Student: The target is an ABM domain-containing protein: MPENLTVIAHLRAKPGQETALRDALTALVEPTLREPGCIAYDLHVAVDEAGSFHFHEVWRGPDEHAANLQRPHLRAFLAQADDLLDGDIHVNLLRRLAPVT

The starting binder is a nanobody, numbered sequentially along its chain: QVQLVESGGSLVQPGGSLRLSCAASGRNFILYAIGWFRQAPGKEREFVAAITLLGGTTNYADSAKGRFTLSRDNTKNTVYLQMNSLKPDDTAVYYCAAILGAEDVSPAEDYDYWGQGTQVTVSS

Tutor: The structures and binding effects here are model predictions, so experiments might show something different.

Student: Before I order the binder with L100→F and D112→E, do these edits hurt binding?

Tutor: Yes, predicted binding suffers. In the starting CDR3, L100 rests against target L78 and hydrogen-bonds through its backbone to target Q70, while D112 forms a salt bridge with target R75. The mutant has no reliable pose to show whether the bulkier ring or the longer acid is responsible. The starting design remains our template.

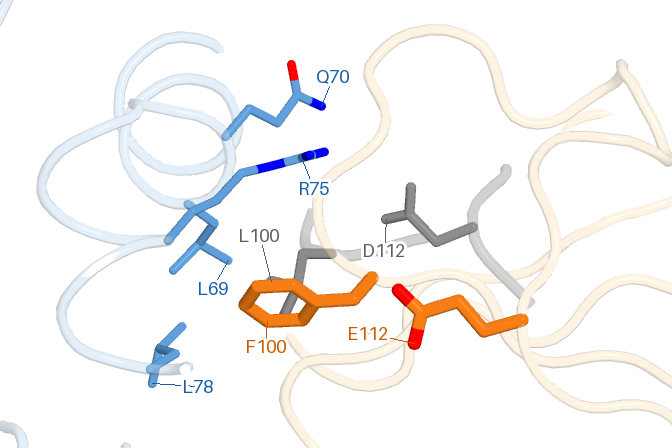
L100→F and D112→E near target Q70, R75 and L78, with old side chains gray, new ones orange and target residues blue. Throughout, dashed lines are the polar contacts of just the one model drawn; a bond that most other predictions lack is treated as absent in the text.

Student: Does the mutant with G55→Y and I99→T bind more tightly than the template?

Tutor: Yes, it is predicted to. In CDR2, G55 only grazes target L93. Tyrosine lies against target P62, H65, A66 and L93, and hydrogen-bonds to H65 and the backbone of A66, so it seems to cover a surface glycine leaves bare. In CDR3, T99 turns a faint contact with target Q70 into a hydrogen bond. Either edit could contribute, and both enter the template.

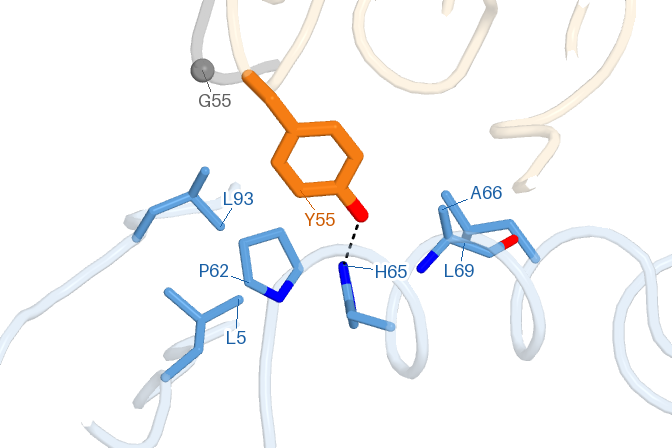
G55→Y with target P62, H65, A66 and L93.

Student: Give me a call on Y55→L with S106→T: keep, cut or indifferent?

Tutor: Cut; predicted binding worsens. Leucine retains only the contact with target L93, lacking tyrosine's reach and hydroxyl, and binder T99 loses its bond to target Q70. Binder position 106 makes no lasting contact either way, so the missing tyrosine is the likelier cause.

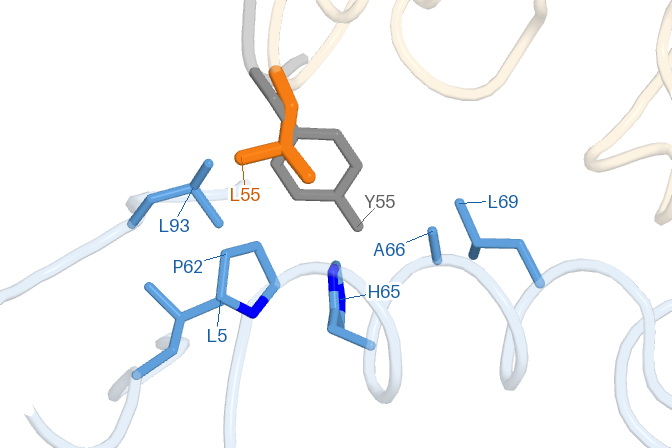
Y55→L with target P62, H65, A66 and L93.

Student: Hypothetically, would T52→R and E103→K make binding worse or better?

Tutor: Better, in the model. Binder T52 has no steady partner, whereas arginine forms a salt bridge with target D63. Binder E103 holds a negative charge near that same aspartate, and lysine keeps the contact without the repulsion. Both edits plausibly suit this acidic spot, and the template takes both.

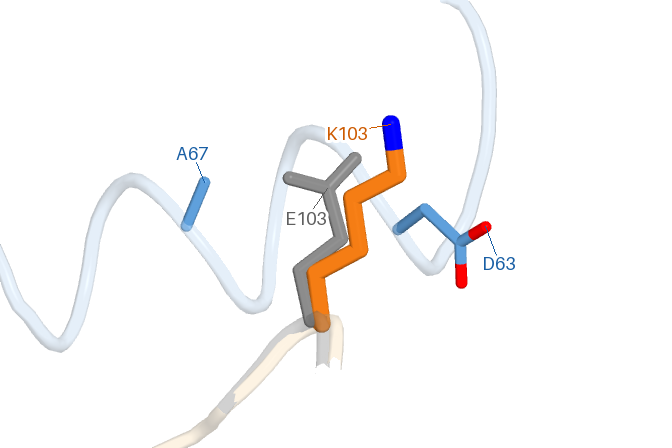
E103→K with target D63 and A67.

Student: Before Y55→R and L100→F go on the order sheet, do they hurt?

Tutor: Yes, predicted binding suffers badly, and the binder sits differently. R55 abandons tyrosine's site for target A81 and L85, with a salt bridge to target D82 and a hydrogen bond to the backbone of target G87. Binder position 100 moves from target L69 and L78 to L93. The new contacts apparently cannot replace the old arrangement.

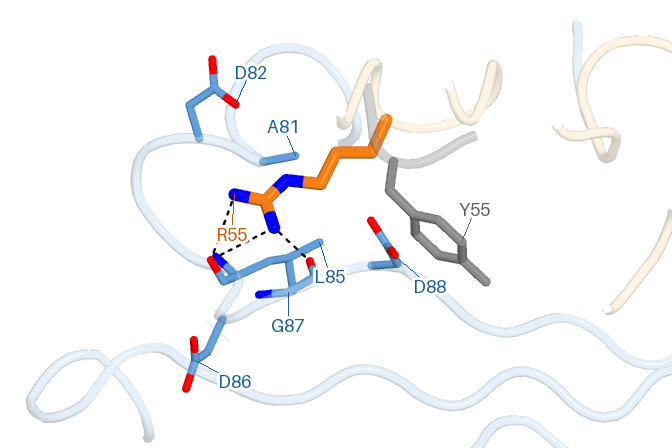
Y55→R near target A81, D82, L85 and G87, with the old binder laid onto the new pose.

Student: Do F29→E and L31→V give tighter binding than the template?

Tutor: No; binding is predicted to be much weaker, and the mutant cannot be placed with confidence. In the template's CDR1, L31 touches target L78, while F29 has no steady target contact. Valine may shorten a useful reach, or glutamate may unsettle the loop, but both ideas are conjecture.

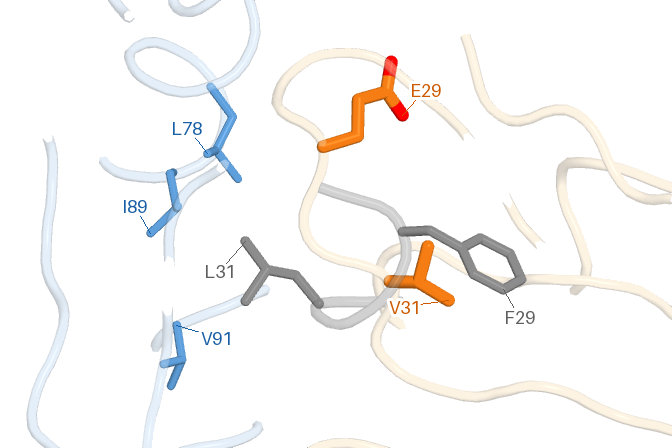
F29→E and L31→V with target L78, I89 and V91.

Student: Keep, cut or indifferent on L54→S with Y55→D?

Tutor: Cut; modelled binding worsens sharply. Binder L54 lies against V91 and L93 on a target strand, whereas serine only skims target P62 and L93. D55 still touches target P62 but loses tyrosine's hydrogen bonds and brings negative charge near target D63. Contacts also shift elsewhere, with binder N28 letting go of target D88. Lost hydrophobic cover and added repulsion probably both matter.

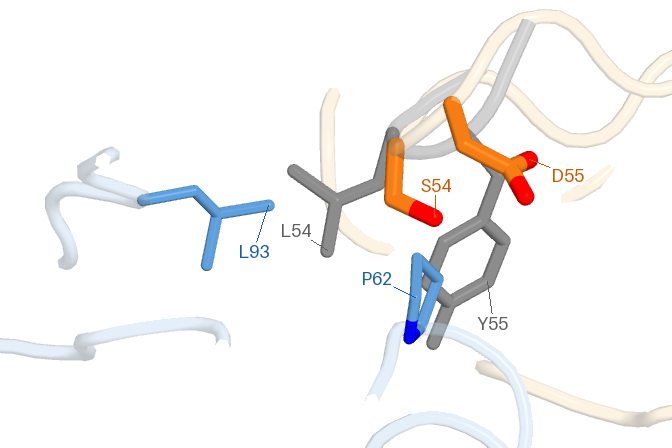
L54→S and Y55→D near target P62 and L93, with the old binder laid onto the new pose.

Student: Would F29→Y and L54→F make this a worse binder or a better one?

Tutor: Much worse, by prediction, with no dependable pose. Phenylalanine may fit target V91 and L93 less well than leucine does. But binder F29, though it makes no steady contact, changes in both this mutant and the earlier glutamate one, so it might matter for loop shape.

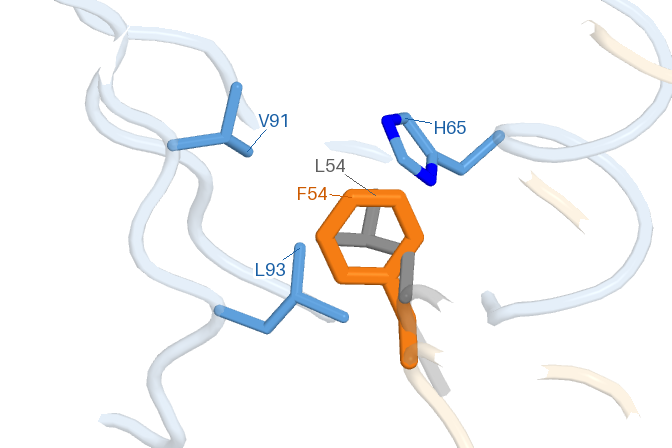
L54→F with target H65, V91 and L93.

Student: Before I order R27→H, A33→S and L100→V, do they harm binding?

Tutor: No, they are predicted to help. H27 gives up arginine's salt bridge with target D82 but stays against it and hydrogen-bonds to target D88. It also removes a like-charge pairing with target K14, which may be a benefit. V100 still touches target L69 and L78, without the backbone bond to Q70, and binder S33 has no steady partner. The contacts single out no one edit; all three join the template.

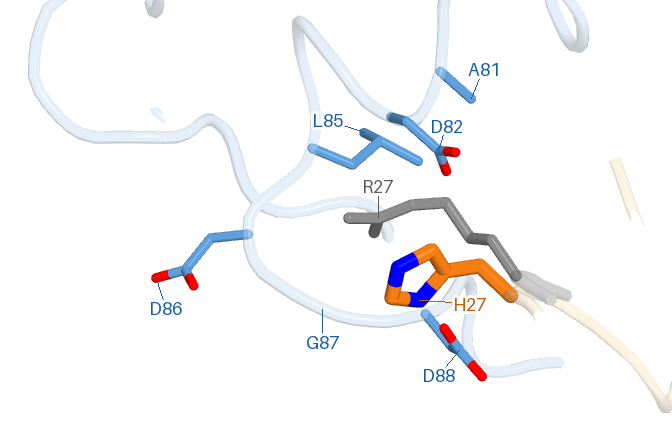
R27→H with target D82, G87 and D88.

Student: Does the mutant with L31→I and G101→L bind more tightly than this template?

Tutor: No; computed binding is weaker. I31 trades several light touches for firmer contact with target L78. L101 settles against target A66 and L69, which glycine only brushes, and its backbone bonds to target Q70. However, binder A102 loses its backbone-to-backbone hydrogen bond with target A66. The added packing may come at the cost of a loop shape that glycine allows.

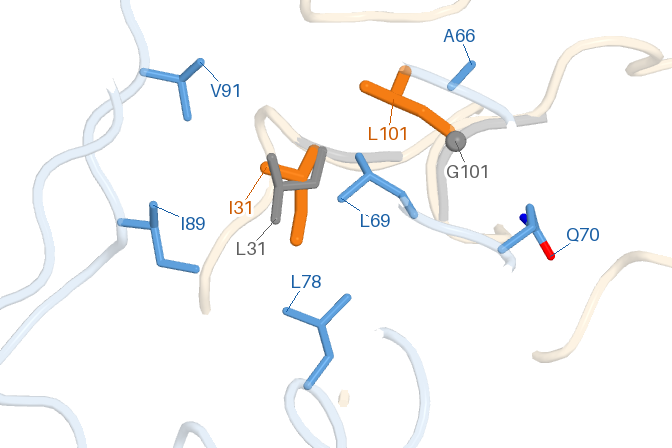
L31→I and G101→L with target A66, L69, Q70 and L78.

Student: What is your call on R52→Q with V100→I?

Tutor: Cut; predicted binding falls steeply. Neutral glutamine loses the salt bridge with target D63. Isoleucine touches target L69 and L78 just as valine does, yet the bond from binder A102 to target A66 disappears again. The lost charge is a natural suspect, though extra bulk in CDR3 may contribute.

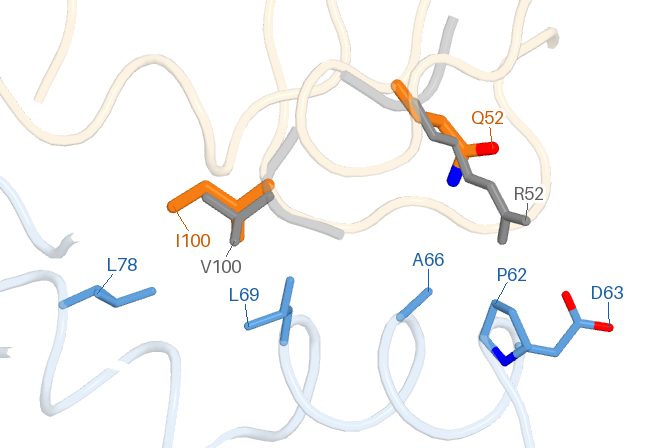
R52→Q and V100→I with target D63, A66, L69 and L78.

Student: Suppose the binder has Y55→R and K103→G. Worse or better?

Tutor: Far worse, the model predicts. The edits remove the ring that spans target P62, H65, A66 and L93, along with the lysine beside target D63. Those losses could explain it, but the mutant's placement is too uncertain to describe new contacts.

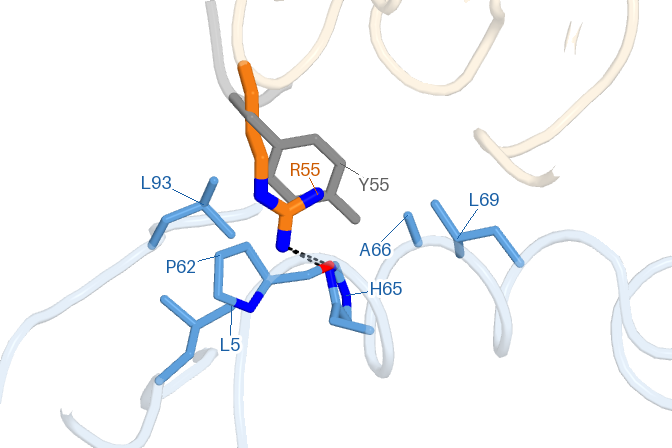
Y55→R with target P62, H65, A66 and L93.

Student: If I put H27→R, N28→T and K103→S on the order sheet, do I hurt binding?

Tutor: Yes, binding is expected to suffer. Binder N28 hydrogen-bonds with target D88 and I89, whereas threonine merely rests against target L78 and I89. S103 leaves target D63, and binder R52 loses its salt bridge there too. The bond from binder A102 to target A66 also goes. R27 makes hydrogen bonds with target D82, L85 and I89, apparently too little to compensate.

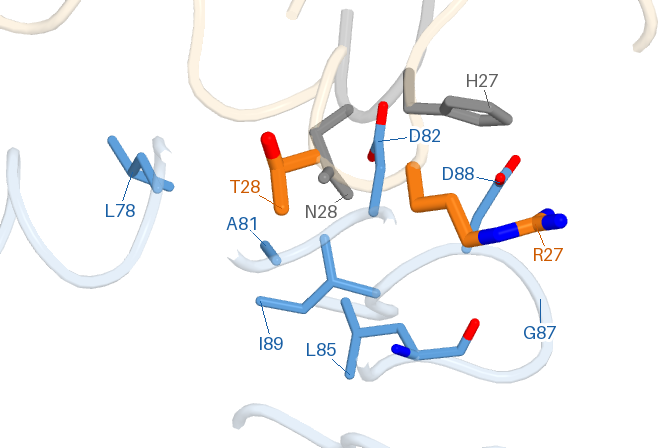
H27→R and N28→T with target L78, D82, D88 and I89.

Student: With N28→I and Y55→L, is binding tighter than the template's?

Tutor: No; it is predicted to be far weaker. I28 touches target L78 and I89, and L55 touches target L93, but neither keeps its predecessor's hydrogen bonds. Binder H27 gains contacts, while binder A102 loses its bond to target A66. Hydrophobic contact alone seems a poor substitute where the target offers polar partners.

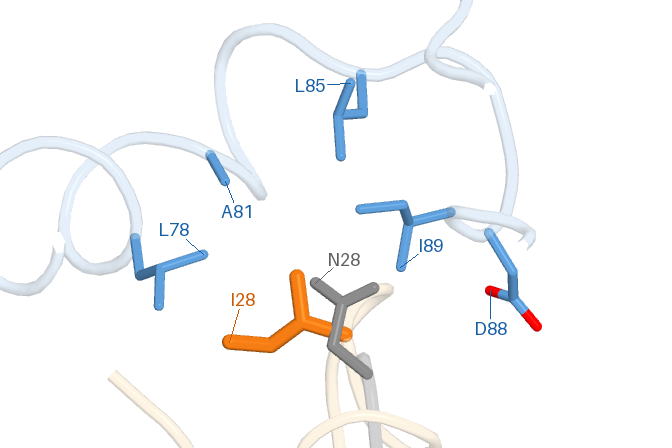
N28→I with target L78, D88 and I89.

Student: Do I keep or cut L31→I with R52→Y, or does it not matter?

Tutor: Cut; computed binding is much worse. I31 again meets target L78, and Y52 exchanges the salt bridge with target D63 for contact with target A66. Binder Y55 and A102 both lose their hydrogen bonds to that alanine, suggesting that the new ring competes for a site its neighbors already use.

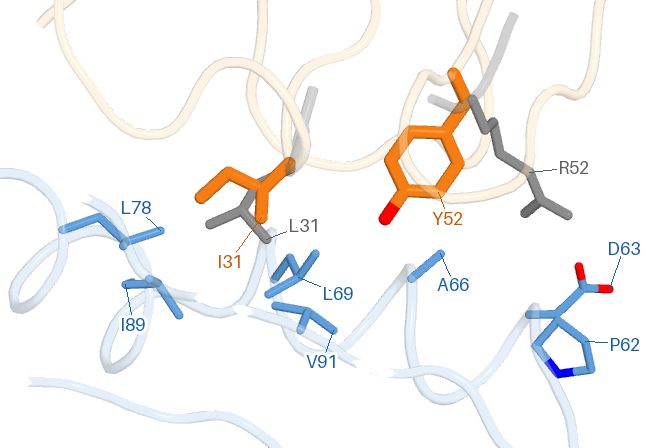
L31→I and R52→Y with target D63, A66 and L78.

Student: Hypothetically, would Y55→F, A102→P and D112→T be worse or better?

Tutor: Much worse, as modelled. F55 touches target L5, P62 and L93 but has no hydroxyl to bond with H65 or A66. P102 meets target Q70 and loses the backbone bond to target A66, consistent with proline having no amide hydrogen. T112 gives up the salt bridge with target R75. Each edit removes a polar interaction, so their costs cannot be separated.

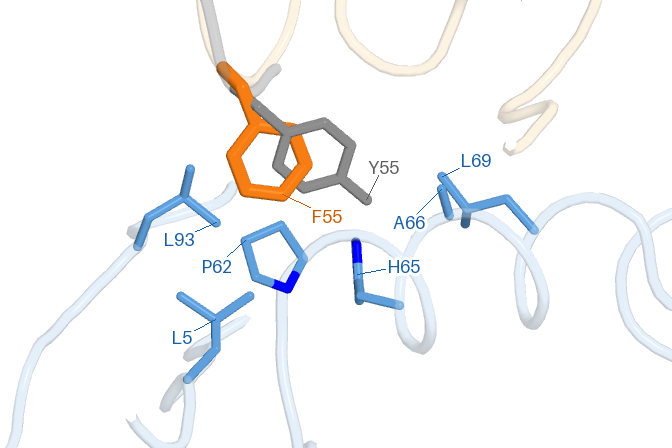
Y55→F with target L5, P62, H65, A66 and L93.

Student: Which design is best overall?

Tutor: The template carrying R27→H, A33→S, T52→R, G55→Y, I99→T, L100→V and E103→K. It is predicted to bind far better than the start, and its interface is modelled with confidence.

Its sequence is: QVQLVESGGSLVQPGGSLRLSCAASGHNFILYSIGWFRQAPGKEREFVAAIRLLYGTTNYADSAKGRFTLSRDNTKNTVYLQMNSLKPDDTAVYYCAATVGAKDVSPAEDYDYWGQGTQVTVSS

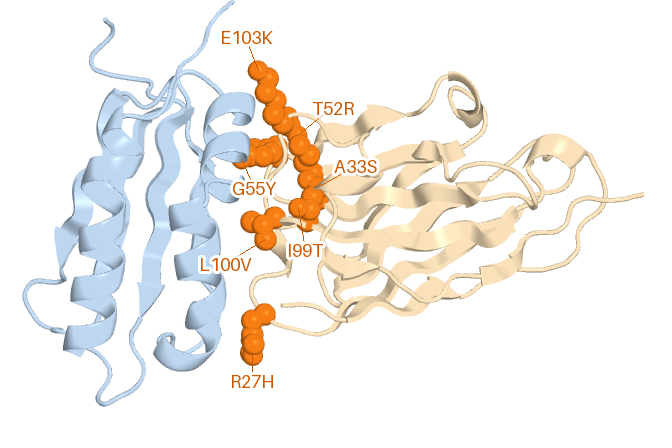
The whole final complex, with the target pale blue, the binder pale orange and side chains that differ from the start as orange spheres.

Student: So what does this target want from a binder?

Tutor: In CDR2, the predictions favor tyrosine at 55, with a ring for packing and a hydroxyl for target H65 and A66, beside an aliphatic L54 against target V91 and L93. They favor complementary charges: binder R52 and K103 by target D63, and binder D112 opposite target R75. In CDR1, polar H27 and N28 engage target D82, D88 and I89. In CDR3, compact V100 covers target L69 and L78, while small G101 and A102 appear to let the backbone bond to target A66.

Because the edits come in groups, these individual preferences are inferences. The predictions argue against replacing binder Y55, N28 or R52, placing acids near target D63, and adding bulk or proline at binder positions 100 to 102. They also suggest caution with binder F29, and with any new packing that costs an established hydrogen bond or salt bridge.